The target is a LAGLIDADG homing endonuclease from Oscillospiraceae.

Target sequence: MMTAKINFITNNLLVDMTCRENELRSSLQNIGILIVPNMIYLDNRRTLQIQLNANDEVGEIVKTLINTERDTLGTVQRLCRSVYCLNAKHRAELIEMIENGEITTAAEGIEMAKRLREPVQMCR

Starting nanobody, numbered sequentially along the chain: QVQLVESGGGLVQAGDSLRLSCAASGRTSSILQMGWFRQAPGKERERVASISWIDGTTDYADSVKGRFTISRDNAKRTLYLQMNTLKPEDTAVYYCAAVDSEFEFYWGQGTQVTVSS

Backbone model:
Amino acid sequence: MMTAKINFITNNLLVDMTCRENELRSSLQNIGILIVPNMIYLDNRRTLQIQLNANDEVGEIVKTLINTERDTLGTVQRLCRSVYCLNAKHRAELIEMIENGEITTAAEGIEMAKRLREPVQMCR
Amino acid sequence: QVQLVESGGGLVQAGDSLRLSCAASGRTSSILQMGWFRQAPGKERERVASISWIDGTTDYADSVKGRFTISRDNAKRTLYLQMNTLKPEDTAVYYCAAVDSEFEFYWGQGTQVTVSS
């Protein structure tokens, strides 16, 4: 899906963005960032630098929903996690909606993934 | 927009305690997190302790856990570092840092702590 490379002073962190929110928070805390992911904007050009790298075709398509000027690290985590937790059929349906321009924002992607997700589907 | 001034450093013996203070002034209402960093000669600056200005959550580097305590006084806009059981390897310049809501970092000039054996 997608990884975030997070540089904070002399510390570097590489995070799989399909992780759970609490795992992202713990990773940030281990390098001294106590600020919650929903308050960490991607357009942060000073001391905290965030680089998003897609690592497969699904990730490249999902990345097109991300607005680097307005979205937060928390939004990226929720988007990637929500898509990751779909079964293959529903993930393919969501990807088609993105490619067709029916979904253009991270918020729309998260909401559609919730509608597509089956209630009993477990996600690791 | 935020000015930080450290104080309380000095020369002490191993096993002694010191209390560092950091006074924050300027646009302090936007501060989300503060912390202490240190830099010894020939080494990179390292995190010592952090505290959330929102909920008071703290975090410590492994090397100082159980010996150092970070705390705050919101009314005075002051950050503290209580350093107990000091060791020669704690010798460094200690820097106060603050992070604002735009994720801008502010640094003080530093205060020297020297621990002799």

All structures and binding effects described here are computed, not measured.

## Mutant 1: CDR1 and CDR2

What does L32->E + I51->M + D59->Q do to the starting nanobody? The start has no reliable pose on the target, so these residues have no contacts to go by. Predicted binding is reduced, and the start remains the running best. The mutant cannot be placed confidently either, which leaves the loss unexplained.

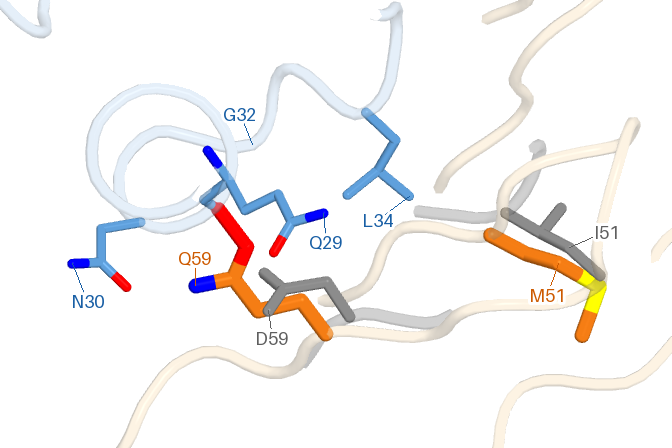
D59->Q and I51->M near target Q29, N30, G32 and L34, with old side chains in gray, new ones in orange and target residues in blue. Dashes in these pictures mark polar contacts in a single prediction; a bond that most other predictions lack is treated as absent in the text.

## Mutant 2: position 57

How does T57->I fare, replacing a CDR2 threonine with no known partner? Predicted binding is essentially unchanged, and the mutation is not kept. Trading the hydroxyl for a hydrophobic group leaves the pose just as uncertain.

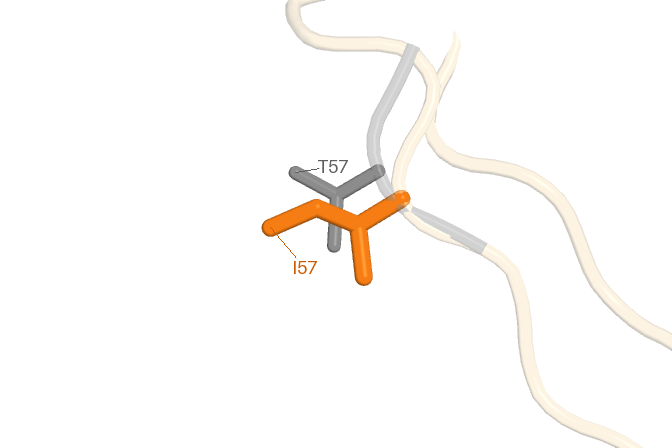
T57->I, with no target residue close enough to draw.

## Mutant 3: position 32

What about L32->T, at a CDR1 leucine whose contacts are also unknown? Predicted affinity falls, so the leucine stays. There is still no dependable pose, but both polar replacements here belong to inferior mutants, hinting that the position prefers a hydrophobic side chain.

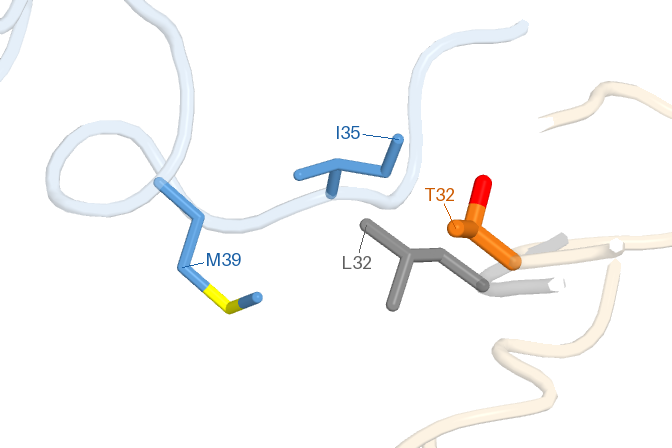
L32->T beside target I35 and M39.

## Mutant 4: CDR2 and CDR3

What follows from S50->R + E102->R + F103->W, again at residues with no settled contacts? Predicted binding is improved, and this mutant becomes the running best.

A defined pose now appears. In CDR3, W103 lies against target F8, I33, I35, R45 and L48. It also hydrogen-bonds to target T47, including a backbone-to-backbone bond. R50 in CDR2 rests on target G32, while R102 only grazes target R45 and R46. A large aromatic ring plausibly suits this mostly hydrophobic patch, and glycine leaves room for an arginine to lie close, but this mutant cannot divide the credit.

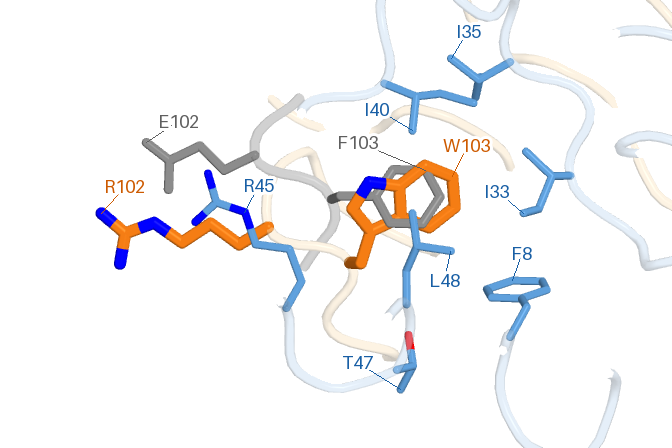
F103->W and E102->R with target F8, I33, I35, I40, R45, T47 and L48.

## Mutant 5: positions 99 and 102

How does V99->I + R102->T compare? In CDR3, V99 makes no consistent contact, and R102 brushes target R45 and R46. Predicted affinity rises, and both mutations join the running best.

I99 reaches target F8, while T102 stays as peripheral as the arginine was. Isoleucine's extra carbon may close a gap beside the aromatic ring, though the two mutations are not separated here.

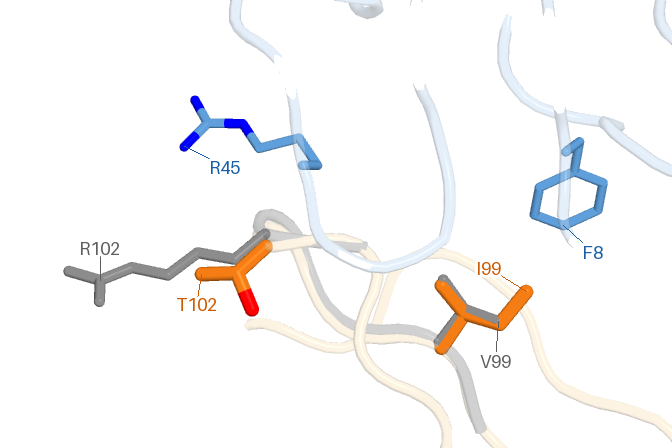
R102->T and V99->I near target F8 and R45.

## Mutant 6: positions 51 and 57

What happens with I51->V + T57->D in CDR2? I51 lightly touches target L34, and T57 hydrogen-bonds to target R25. The pair is predicted to weaken binding greatly and is discarded.

The pose becomes unreliable. Aspartate might seem a natural partner for arginine, but charge alone does not ensure a fit, and the smaller valine could equally have unsettled the loop.

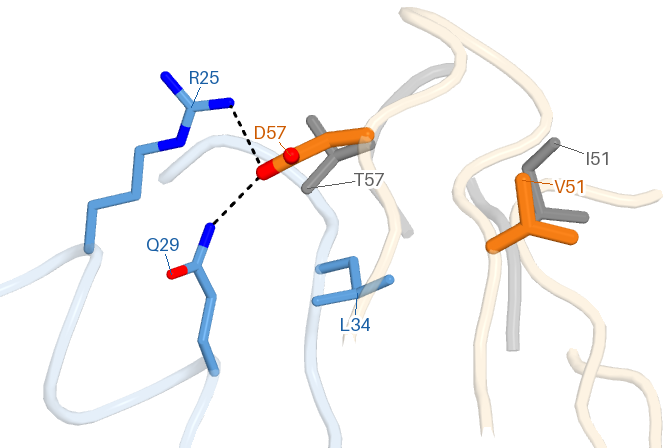
T57->D and I51->V near target R25, Q29 and L34.

## Mutant 7: position 50

What does R50->S do, returning the residue that rests on target G32 to its starting identity? Predicted affinity is much lower, so the arginine stays.

S50 contacts target L34 instead, and the interface shifts. Binder R47 takes over target G32, W103 gains target I40 and F105 gains target T47. Meanwhile, I54 leaves target M39 and T57 loses its hydrogen bond to target R25. This single mutation shows that R50 matters, probably by holding CDR2 in position.

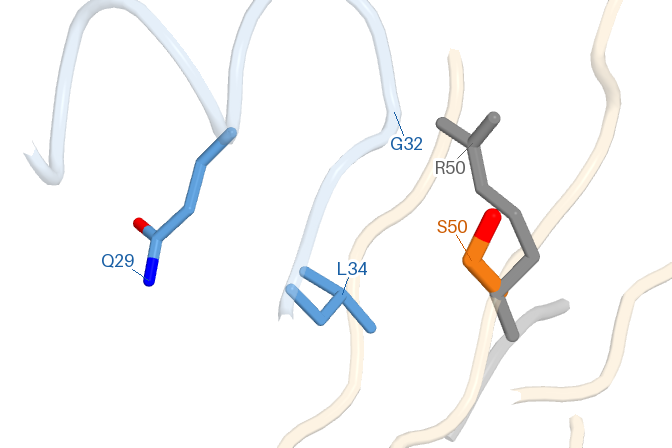
R50->S with target Q29, G32 and L34.

## Mutant 8: positions 52 and 57

Where does S52->Q + T57->A lead? S52 sits at the fringe of target L34 and I35, and T57 supplies its hydrogen bond to target R25. Predicted binding is sharply reduced, and the running best stands.

No trustworthy pose remains. Alanine cannot make the side-chain hydrogen bond, and glutamine may be too long for serine's space, so either could be responsible.

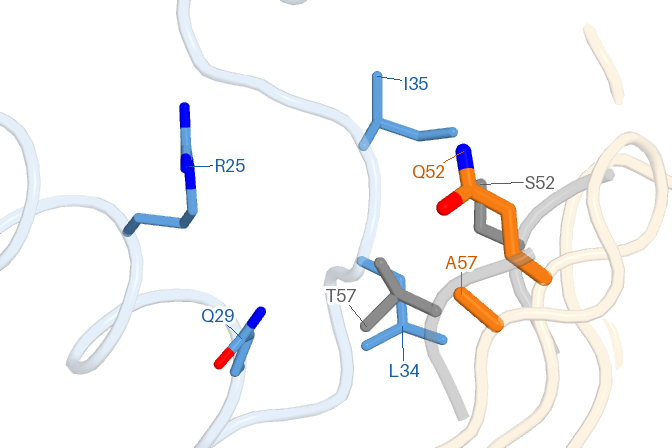
S52->Q and T57->A near target R25, Q29, L34 and I35.

## Mutant 9: position 105

What is the effect of F105->L, at a CDR3 ring that presses against target F8 and I9? Predicted affinity rises substantially, making this the running best.

L105 only skims target I9 and T47, so its own contacts do not explain the gain. A smaller hydrophobic side chain may let the rest of CDR3 settle more comfortably.

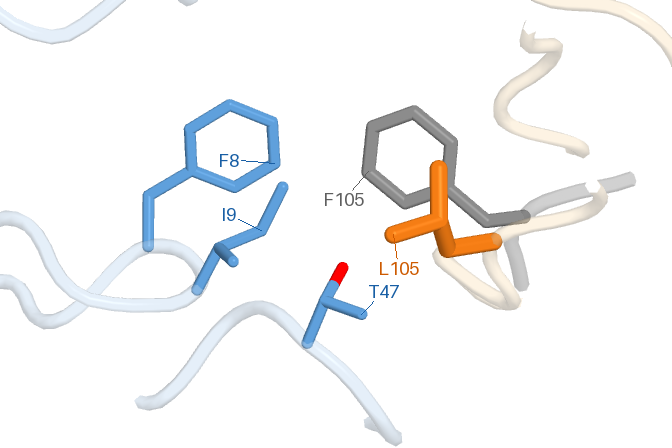
F105->L beside target F8, I9 and T47.

## Mutant 10: positions 54, 102 and 104

How does I54->F + T102->V + E104->L turn out? I54 lies against target M39, T102 grazes target R46, and E104 both packs against that arginine and forms a salt bridge with it. The mutant is inferior by the computed score and is dropped.

F54 and V102 keep their predecessors' contacts, but L104 hardly reaches R46. The lost charge pairing is the likeliest cause, although it is not tested alone.

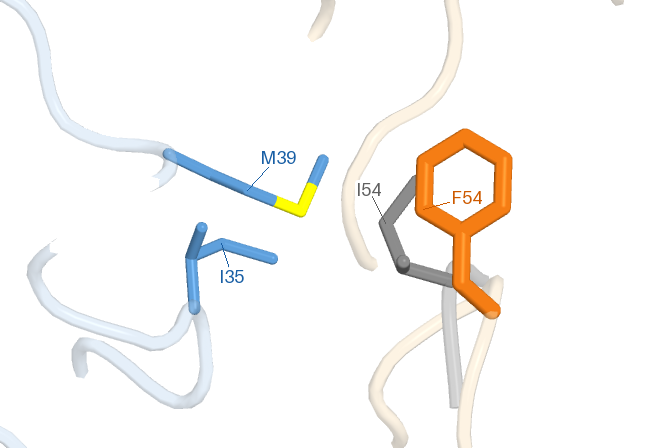
I54->F with target I35 and M39.

## Mutant 11: position 99

What comes of I99->M, where isoleucine meets target F8? This mutation is predicted to weaken binding, so I99 is retained.

Methionine still contacts F8, so no lost partner accounts for the result. Isoleucine may combine enough reach with a stiff, branched shape that flexible methionine lacks.

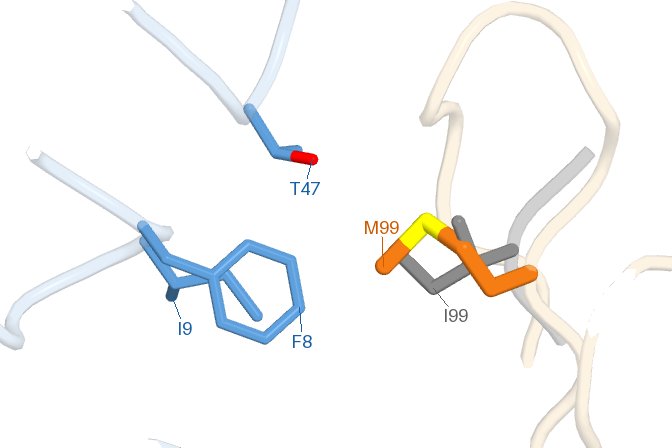
I99->M near target F8, I9 and T47.

## Mutant 12: positions 33, 55 and 104

What does Q33->Y + D55->Q + E104->Q bring? Q33 in CDR1 hydrogen-bonds to the backbone of target G32 and L34, while D55 and E104 form salt bridges with target R25 and R46, respectively. Predicted affinity falls steeply, and none of the mutations is kept.

The pose is no longer dependable. Neutral glutamines cannot form salt bridges, and tyrosine is unlikely to reproduce the amide's hydrogen bonds. Any or all of these changes could matter.

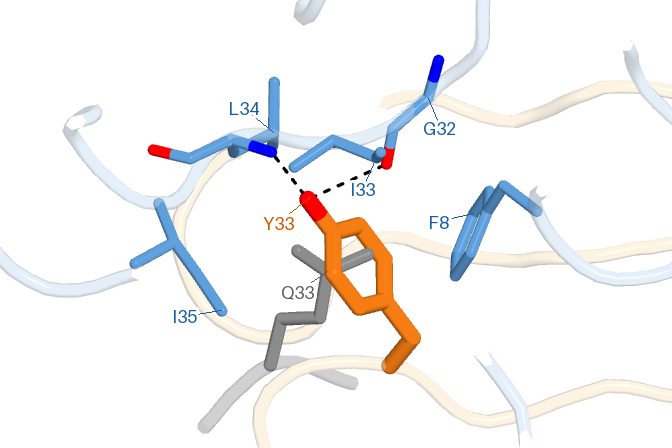
Q33->Y with target F8, G32, I33, L34 and I35.

## Mutant 13: position 50 with L105 present

How does R50->S behave now that the running best carries L105? R50 still rests on target G32. Predicted binding is greatly reduced, and R50 is retained.

Once more, S50 contacts target L34 and binder R47 moves onto target G32. L105 packs more closely against target I9 and T47, but D55 and T57 both lose their bonds to target R25, and W103 leaves target I33. The repeated disruption at R25 supports the idea that R50 positions CDR2.

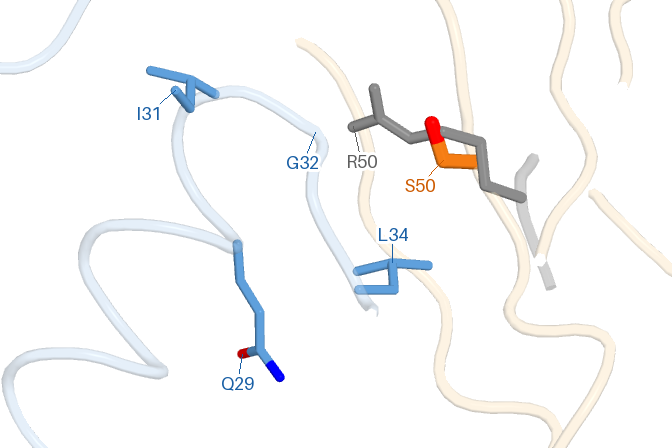
R50->S with target Q29, I31, G32 and L34.

## Mutant 14: positions 52, 102 and 103

What results from S52->N + T102->D + W103->F? S52 lightly touches target L34 and I35, and T102 grazes target R46. W103 covers target F8, I33, I35 and L48 and hydrogen-bonds to target T47. Predicted binding is about unchanged, so the running best holds.

F103 preserves those contacts and adds target I40. Its bonds to T47 use the binder's backbone and need no tryptophan. N52 packs against target L34 and hydrogen-bonds to its backbone, while D102 only brushes target N44 and R46. Elsewhere, binder L32, Q33 and R50 gain target M39, I35 and L34, respectively. Phenylalanine appears workable in this combination, though gains and losses may be cancelling.

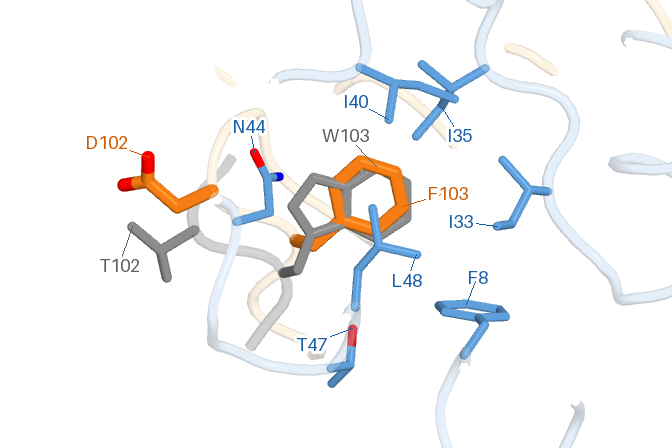
W103->F and T102->D with target F8, I33, I35, I40, N44, T47 and L48.

## Mutant 15: position 102

What does T102->R do alone, at a threonine that just reaches target R46? Predicted affinity stays about level, and T102 remains.

R102 makes only glancing contact with target R45 and R46, which probably explains the tolerance. It also suggests that V99->I supplied the gain in mutant 5, although position 105 has changed since.

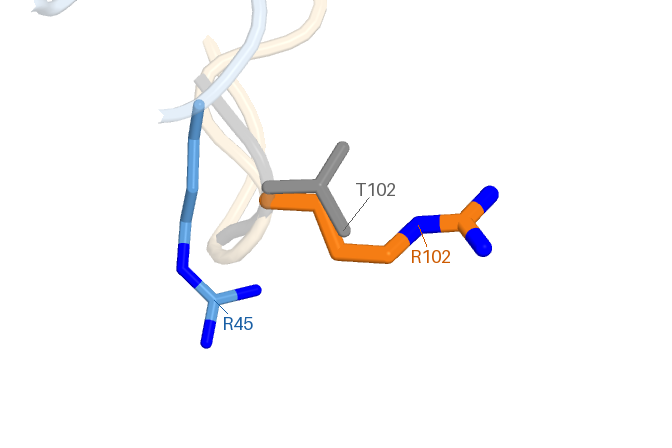
T102->R beside target R45.

## Mutant 16: positions 32, 51 and 52

How does L32->F + I51->V + S52->I perform? L32 packs against target I35, I51 brushes target L34, and S52 lightly touches both. Predicted affinity is far lower, and the mutant is set aside.

The nanobody can no longer be placed reliably. Larger residues at 32 and 52 may crowd target I35, but I51->V also appears in mutant 6, which likewise loses its pose.

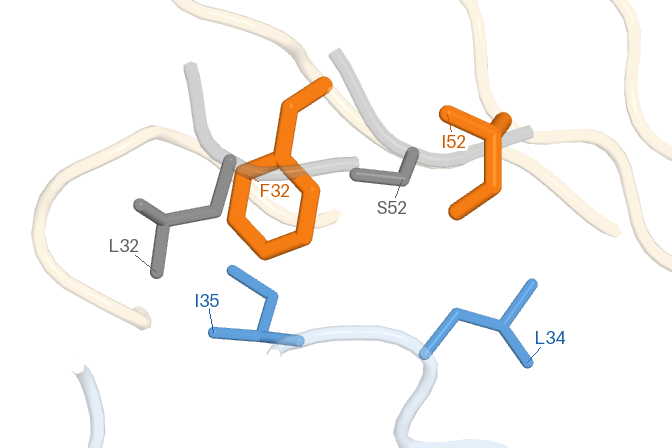
S52->I and L32->F near target L34 and I35.

## The overall best

Mutant 9 is the best design, carrying S50->R + V99->I + E102->T + F103->W + F105->L. Its predicted affinity is far higher than the start's, and its interface is modelled with confidence.

Final sequence: QVQLVESGGGLVQAGDSLRLSCAASGRTSSILQMGWFRQAPGKERERVARISWIDGTTDYADSVKGRFTISRDNAKRTLYLQMNTLKPEDTAVYYCAAIDSTWELYWGQGTQVTVSS

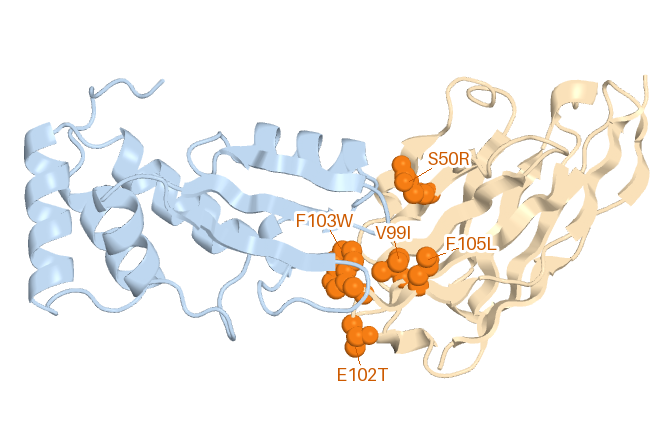
The whole final complex, with the target in pale blue, the binder in pale orange and side chains that differ from the start as orange spheres.

## What the target wants

The predictions favor an aromatic residue at binder position 103, covering target F8, I33, I35 and L48 while its backbone pairs with T47. Beside it, they favor isoleucine at 99 against target F8, and leucine over phenylalanine at 105. Arginine at 50, resting on target G32, has the clearest support from repeated single mutations. Position 102 is peripheral and accepts threonine or arginine about equally.

The modelled interface also uses hydrophobic L32 and I54 against target I35 and M39, and Q33's amide against the backbone of target G32 and L34. Acidic D55 and the hydroxyl of T57 meet target R25, and acidic E104 meets target R46. Evidence for these comes mostly from contacts and combined mutations, so it is less certain.

The predictions argue against serine at 50 and methionine at 99. More tentatively, they disfavor neutralizing the two acids, shortening I51, replacing T57 once it engages target R25, or putting glutamine or isoleucine at 52.